# Mutations at a nanobody interface with a Sphingomonas DUF4170 protein

A phenylalanine, the only aromatic side chain contributed by the strands, stood out in the leucine-rich site on the target, a DUF4170 domain-containing protein from Sphingomonas. The binder was a 122-residue nanobody, numbered sequentially along its chain.

Target sequence: MSKMHLVFGGRVSDPQTLDFVDLKEVDLVGLFPDYESAEKAWRAAAQRTVDDAEMKYVVVPLHRLLEPELK

Starting nanobody: QVQLQESGGGLVQAGGSLRLSCAASGTDFILNLYGWYRQAPGKERELVAGILSPRIILYADSVKGRFTISRDNAKNTVYLQMNSLKPEDTAVYYCAVGDILSLLRGDSDLYWGQGTQVTVSS

A model of the two together, with the target as the first chain:
């Protein structure tokens, strides 16, 4: 089972939250086959925007968000 | 009120094709994460394919190369094109959707459709 990780980011109203100012301006960096490659992409995106405190990037384990809860 | 309605299921011979549709309403989210799932009798429900955007797509290993997920934003509809069907693809197929930010924060779970039966005969 592939454990794909999504990296995305954008401008937030509060750097301690995920309240993106404009979801249409969200930067969908990419989907990566493992955490290590996603972390490298996340770090590169964070470094590219280091001078902009309102930009925030996250790594999302997309497969876990899609995992169903069974009864 | 999120509502999902699957259609396109049916009976097909092995090697055949079906196209499932999932019409969504009440999902005026910009970052909607959609998934197609299936559940055969006595088995756990499993992810078949997921889509966030045309470039952010994932598939279960068992369907790669045979199934294609896509979405039409104008129709608010997600599709699953199923080719080269096998008897082991027989299951109830479900569509699901969630707002990716709400899922990340734990504020909500996925919303589910009622399911559509796919039966592949040998």
């Amino acid at each position: 089972m592939s454990k794909m990780h999504l990296v995305f980011g954008g401008r937030v109203s509060d750097p301690q939250t995920l309240d993106f100012v404009d979801l249409k301006e969200v930067d969908l960096v990419g989907l990566f086959p493992d955490y290590e490659s996603a972390e490298k992409a996340w770090r590169a995106a964070a470094q590219r925007t280091v001078d902009d405190a309102e930009m925030k990037y996250v790594v999302v384990p997309l497969h876990r968000l899609l995992e169903p809860e069974l009864k | 009120q999120v509502q999902l309605q699957e259609s396109g299921g049916g009976l097909v011979q092995a090697g055949g094709s079906l196209r499932l549709s999932c019409a969504a309403s009440g999902t005026d989210f910009i970052l909607n994460l959609y998934g197609w799932y299936r559940q055969a009798p006595g088995k756990e429900r499993e992810l078949v394919a997921g889509i966030l955007s045309p470039r952010i797509i994932l598939y279960a290993d068992s369907v790669k190369g045979r199934f294609t997920i896509s979405r039409d934003n104008a129709k608010n509809t997600v599709y699953l094109q199923m080719n080269s069907l096998k008897p082991e693809d027989t299951a109830v197929y479900y569509c699901a959707v969630g707002d990716i930010l709400s899922l990340l924060r734990g504020d909500s779970d996925l919303y589910w459709g009622q399911g559509t039966q796919v039966t592949v005969s040998s």

That phenylalanine, target F8, lay alongside strand residues L6, L28, V58 and V60. The site also included a helical stretch bearing L62, R64, L65 and L66, followed by a tail running from E67 to K71. Each candidate was made from the best design so far, the current lead, and compared with it. All structures and effects came from comparing computer predictions of the complex, and none was measured.

## S108I

The CDR3 mutation S108I improved the modelled interface. Serine had made no steady contact, whereas isoleucine packed against target R64, plausibly using the hydrocarbon portion of the arginine side chain. Elsewhere, binder L31, L101 and L103 picked up target F8, L23 and V60, respectively, while CDR2 gave up some packing. This candidate became the current lead.

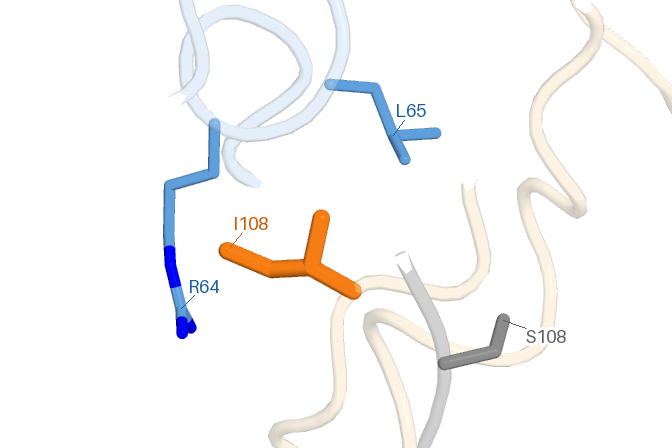
S108I beside target R64 and L65, with the old binder laid onto the new pose, the old side chain gray, the new one orange and target residues blue. These views use one predicted model apiece and draw its polar contacts as dashes; the text follows the consensus of the predictions, so the two can differ.

## L31R

With L31R in CDR1, the modelled interface deteriorated sharply. The leucine had rested on target F8, but the arginine variant could not be placed on the target with confidence. A long, charged side chain was probably a poor match for this nonpolar patch. The mutation was discarded.

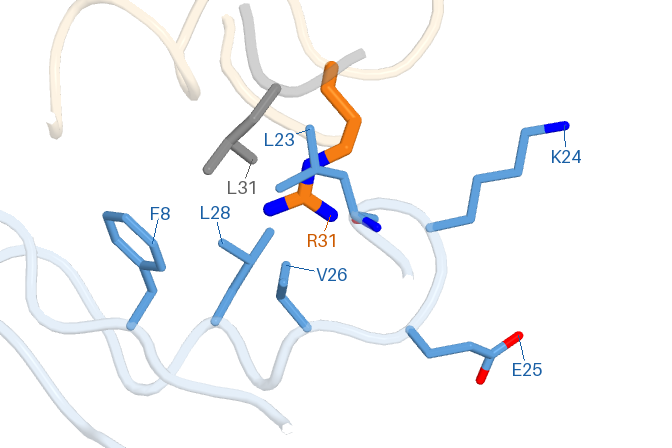
L31R near target F8, V26 and L28, with the variant laid onto the earlier design's pose.

## L58H and L110R

Combining L58H in CDR2 with L110R in CDR3 improved the modelled interface. Binder position 58 exchanged contacts with target L31 and L66 for one with M4. At position 110, leucine had lain against target P68, whereas arginine hydrogen-bonded to the backbone of L65 and E67 and packed against L65 and L70. Arginine can donate hydrogen bonds to the exposed carbonyls at the end of a helix, which offered a likely explanation, although this candidate alone could not separate the mutations. Both were carried forward.

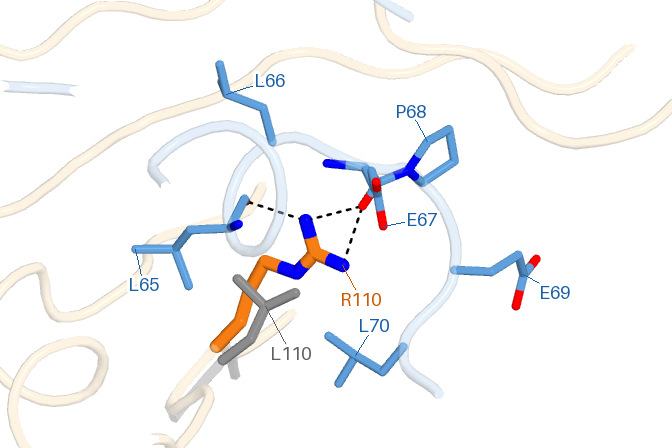
L110R beside the target segment from L65 to L70.

## L104A

L104A in CDR3 left the modelled interface essentially unchanged. Leucine had packed on target V58 and V60, while alanine only grazed F8, L18 and V60. Binder I100 and L101 gained contacts with target L6 and F20, which may have offset the loss. The current lead kept its leucine.

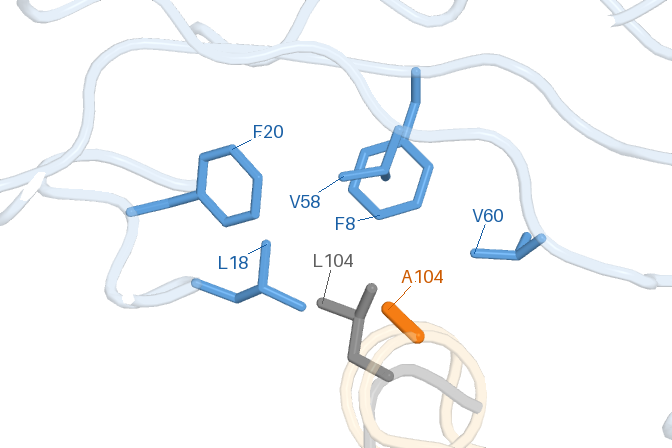
L104A near target F8, L18, V58 and V60.

## I56W

The modelled interface deteriorated when CDR2 received I56W. Isoleucine had touched target L28 and L31, but tryptophan retained only L31 despite its greater size. The broad, rigid ring apparently fitted these strand residues less well than a compact branched chain. New contacts from binder I100 did not make up the difference, and the mutation was dropped.

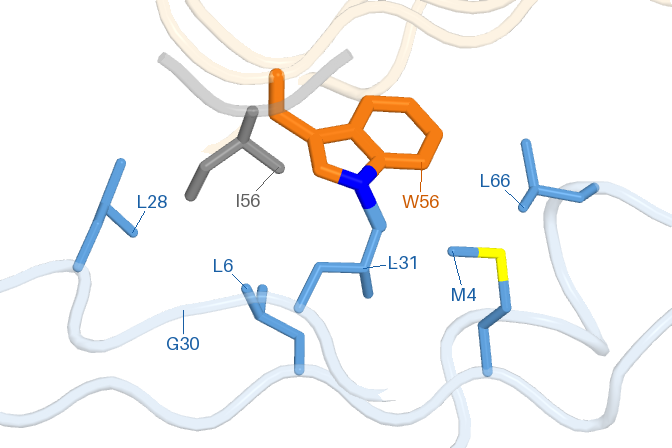
I56W near target L28, G30 and L31.

## L104W

L104W made no appreciable difference to the modelled interface. Tryptophan preserved the contacts with target V58 and V60 and reached T17 and L18, while binder L101 and I108 lost hold of target L23 and L65. Together with the alanine result, this suggested that position 104 tolerated nonpolar side chains of very different sizes. The current lead was retained.

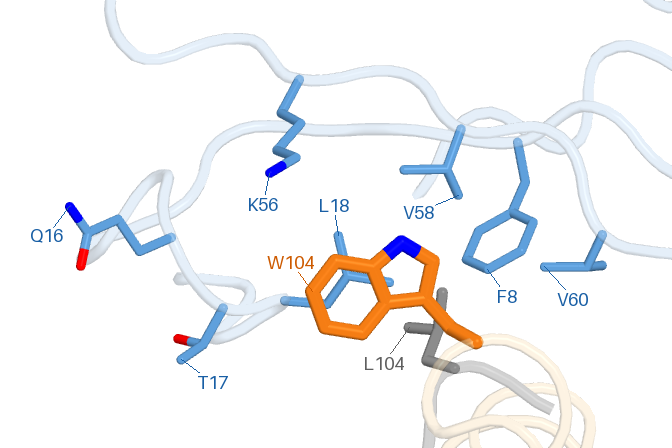
L104W near target T17, L18, V58 and V60.

## H58L

After the reversion H58L, the modelled interface held steady. Leucine again met target L31 and L66 in place of histidine's contact with M4. Because this candidate still carried R110, it indicated that L110R had supplied the earlier joint improvement. Histidine remained in the current lead.

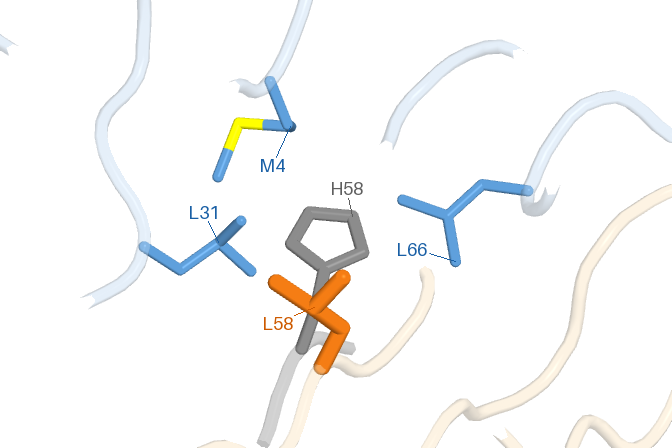
H58L near target M4, L31 and L66.

## S53T

The CDR2 mutation S53T had no evident effect on the modelled interface. Serine and threonine both merely brushed target L28, so the added methyl group seemingly found little to pack against. It was not adopted.

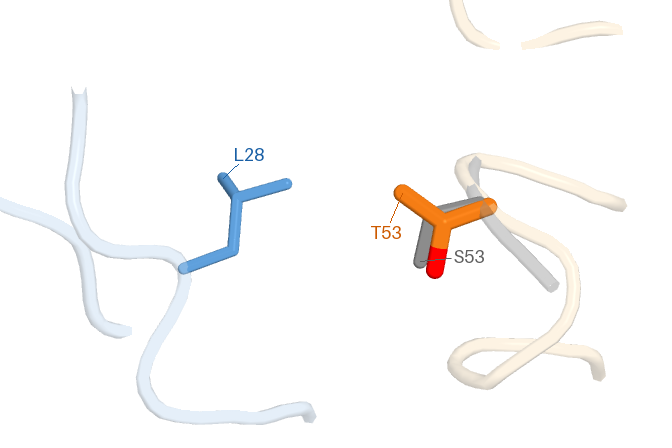
S53T near target L28.

## D109E

With D109E in CDR3, the modelled interface stayed much the same. Either acidic residue made only glancing contact with target L65, and the mutation lengthened the side chain without altering its charge. Neighboring binder I108 lost its packing on target L65 and L70 at no apparent cost. Aspartate was kept.

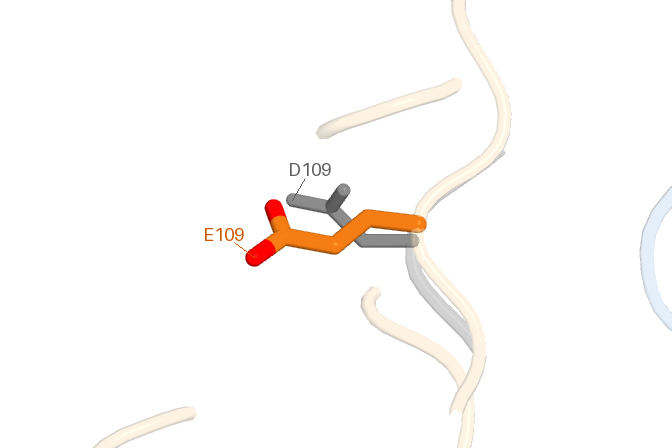
D109E, with no target residue close enough to be drawn.

## I100F

I100F in CDR3 caused the modelled interface to deteriorate. Isoleucine had packed on target F8, and phenylalanine kept that contact while adding L6. The contacts therefore did not explain the decline, although the ring may have been awkward to accommodate. The current lead was unaffected.

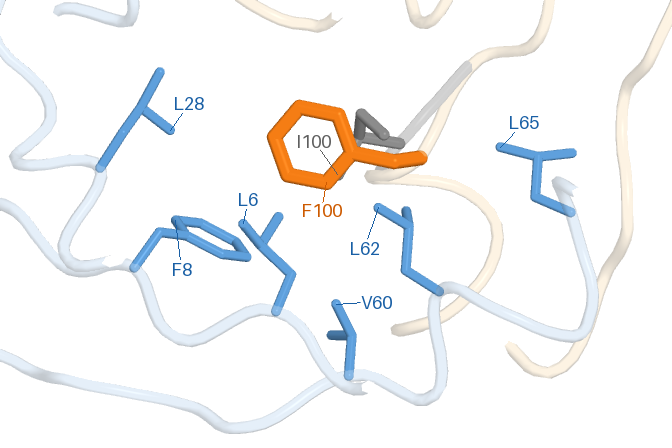
I100F among target L6, F8, L62 and L65.

## I108Y

The modelled interface also deteriorated with I108Y. Isoleucine had packed against target R64, L65 and L70, and tyrosine lost R64. Despite some gains elsewhere, binder L103 separated from target P61 and L62, and binder L52 from target L28. Since isoleucine had also outperformed serine, a medium-sized aliphatic side chain appeared to suit this position, and it was retained.

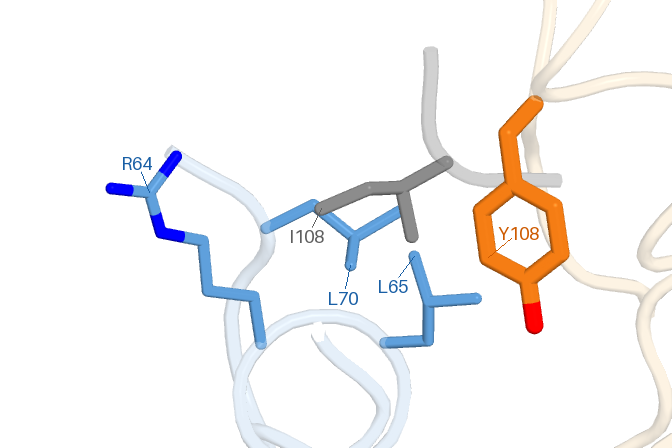
I108Y beside target R64, L65 and L70.

## L52F and R110H

Pairing L52F in CDR2 with R110H produced a severe deterioration of the modelled interface. At binder position 52, phenylalanine kept target L28 but lost L6. Histidine at 110 still hydrogen-bonded to the backbone of target L65, but lacked arginine's bond to E67 and its packing on L70, probably because of its shorter reach. Either mutation could have contributed, and neither was kept.

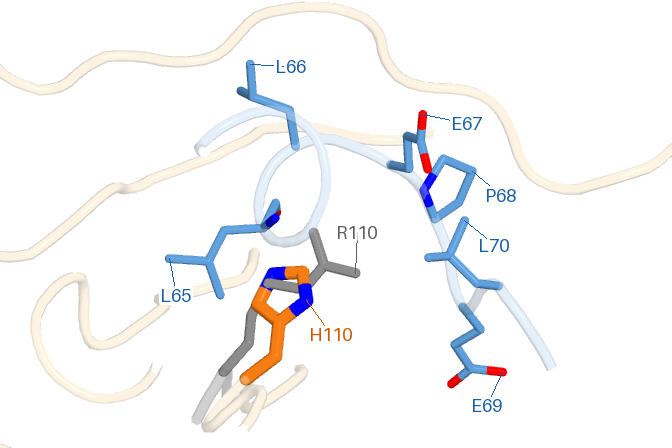
R110H beside the target segment from L65 to L70.

## L33E and D99T

The modelled interface deteriorated markedly with L33E in CDR1 and D99T in CDR3. Binder L33 had nestled against target L62, L65 and L66, whereas D99 had scarcely reached L65. The variant had no reliable predicted binding arrangement. Placing a carboxylate among the helix leucines was the more plausible cause, but the mutations were not tested separately. Both were rejected.

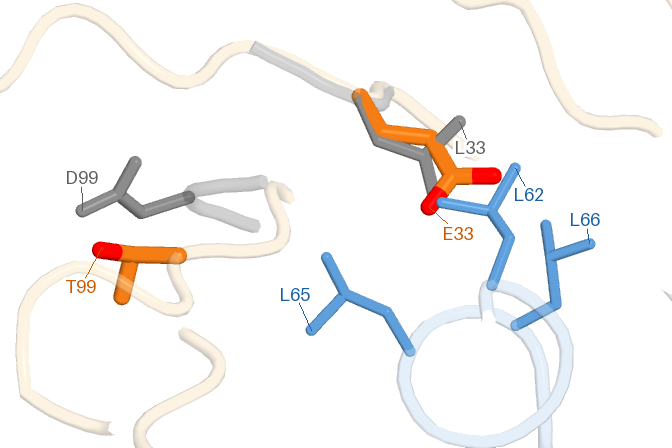
L33E and D99T near target L62, L65 and L66, with the variant laid onto the earlier design's pose.

## G98F and L103W

Introducing G98F and L103W into CDR3 made the modelled interface deteriorate. Phenylalanine packed on target L65 and L70, where glycine had only skimmed L65. Tryptophan kept leucine's contacts with target V60, P61 and L65 but lost L62, and packing shifted in all three CDRs. The combined bulk may have disturbed the fit, though neither ring could be singled out. The current lead stood.

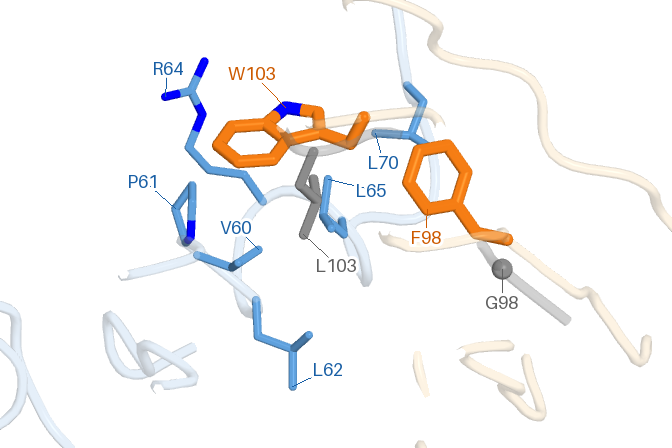
G98F and L103W near target V60, P61, L62, L65 and L70.

## I56K and L104K

A steep deterioration of the modelled interface followed I56K and L104K. The original residues had covered target L28 and L31, and V58 and V60, respectively, and the double lysine variant yielded no trustworthy placement. Bringing charged amines onto these nonpolar strand surfaces was presumably costly, although their individual effects remained unknown. Neither was carried forward.

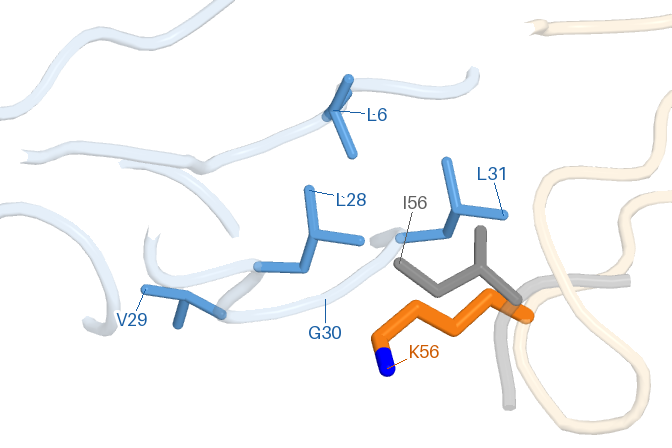
I56K near target L28, G30 and L31.

## L31W and L103F

With L31W and L103F together, the modelled interface deteriorated heavily. Tryptophan preserved the leucine's contacts with target F8 and V26, added L28 and hydrogen-bonded to the backbone of L23. Phenylalanine at 103 lost target L62, as tryptophan had there. Binder L52 came away from target L6 and L28, and binder I56 from L28, suggesting that the larger residues displaced CDR2. The effect could not be assigned to either mutation, and both were discarded.

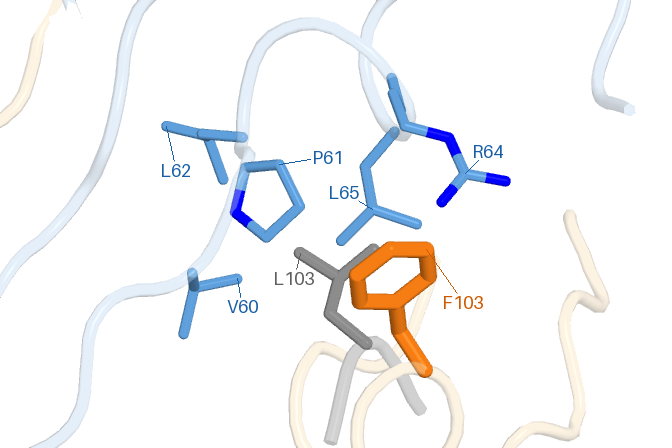
L103F near target V60, P61, L62 and L65.

## L52I

The CDR2 mutation L52I improved the modelled interface. Isoleucine maintained leucine's packing on target L6 and L28 and also reached L62. Binder I100 gained target L6 and L62, while binder I108 lost L65. Moving the branch point closer to the backbone apparently gave a better fit between the strands and the helix without adding volume. This candidate became the current lead.

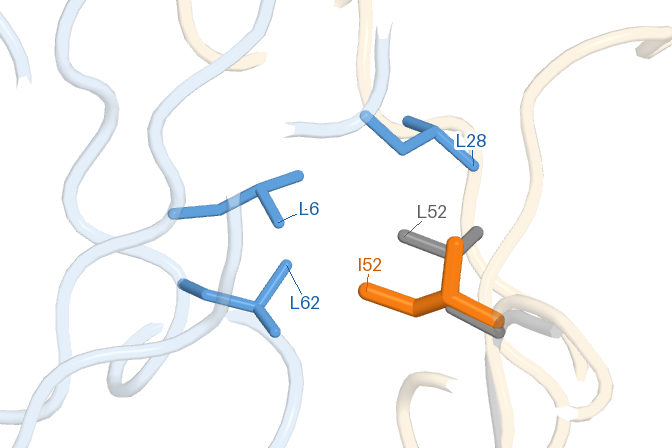
L52I among target L6, L28 and L62.

## The final design

The best design overall carried L52I, L58H, S108I and L110R. Its modelled interface was greatly improved over the start and was predicted with confidence.

Final nanobody: QVQLQESGGGLVQAGGSLRLSCAASGTDFILNLYGWYRQAPGKERELVAGIISPRIIHYADSVKGRFTISRDNAKNTVYLQMNSLKPEDTAVYYCAVGDILSLLRGDIDRYWGQGTQVTVSS

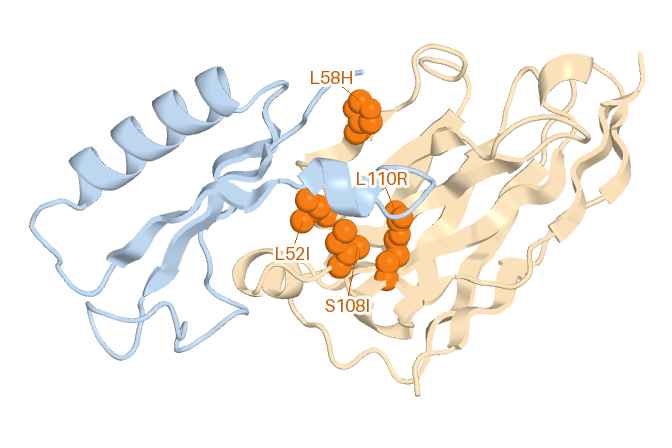
The final complex, with the target pale blue, the binder pale orange and side chains that differ from the start shown as orange spheres.

## What the predictions favored

The predictions favored a largely aliphatic binding surface. Binder L31 and L101 met target F8, while I52, I56 and I100 covered the area formed by target L6, L28, L31 and L62. Binder L33 and L103 packed against the helix leucines, and I108 against target R64 and L70. Isoleucine was the best residue tried at binder positions 52, 56, 100 and 108.

The preferred polar feature was binder R110, which hydrogen-bonded to the backbone of target L65 and E67. Framework Y37 also bonded to the backbone in this region and, with R45 and W112, packed on target P68, although these framework residues were never varied. Binder positions 53, 58 and 109 accepted the alternatives tried, and 104 accepted both small and large nonpolar residues.

The predictions argued against charge on the nonpolar patches, directly at binder position 31 and through paired mutations at 33, 56 and 104. They also disfavored aromatic rings at 56, 100 and 108 and, with the same caveat about pairs, at 31, 52, 98 and 103. Overall, they favored compact branched side chains on the hydrophobic face and a long hydrogen-bond donor at the end of the helix.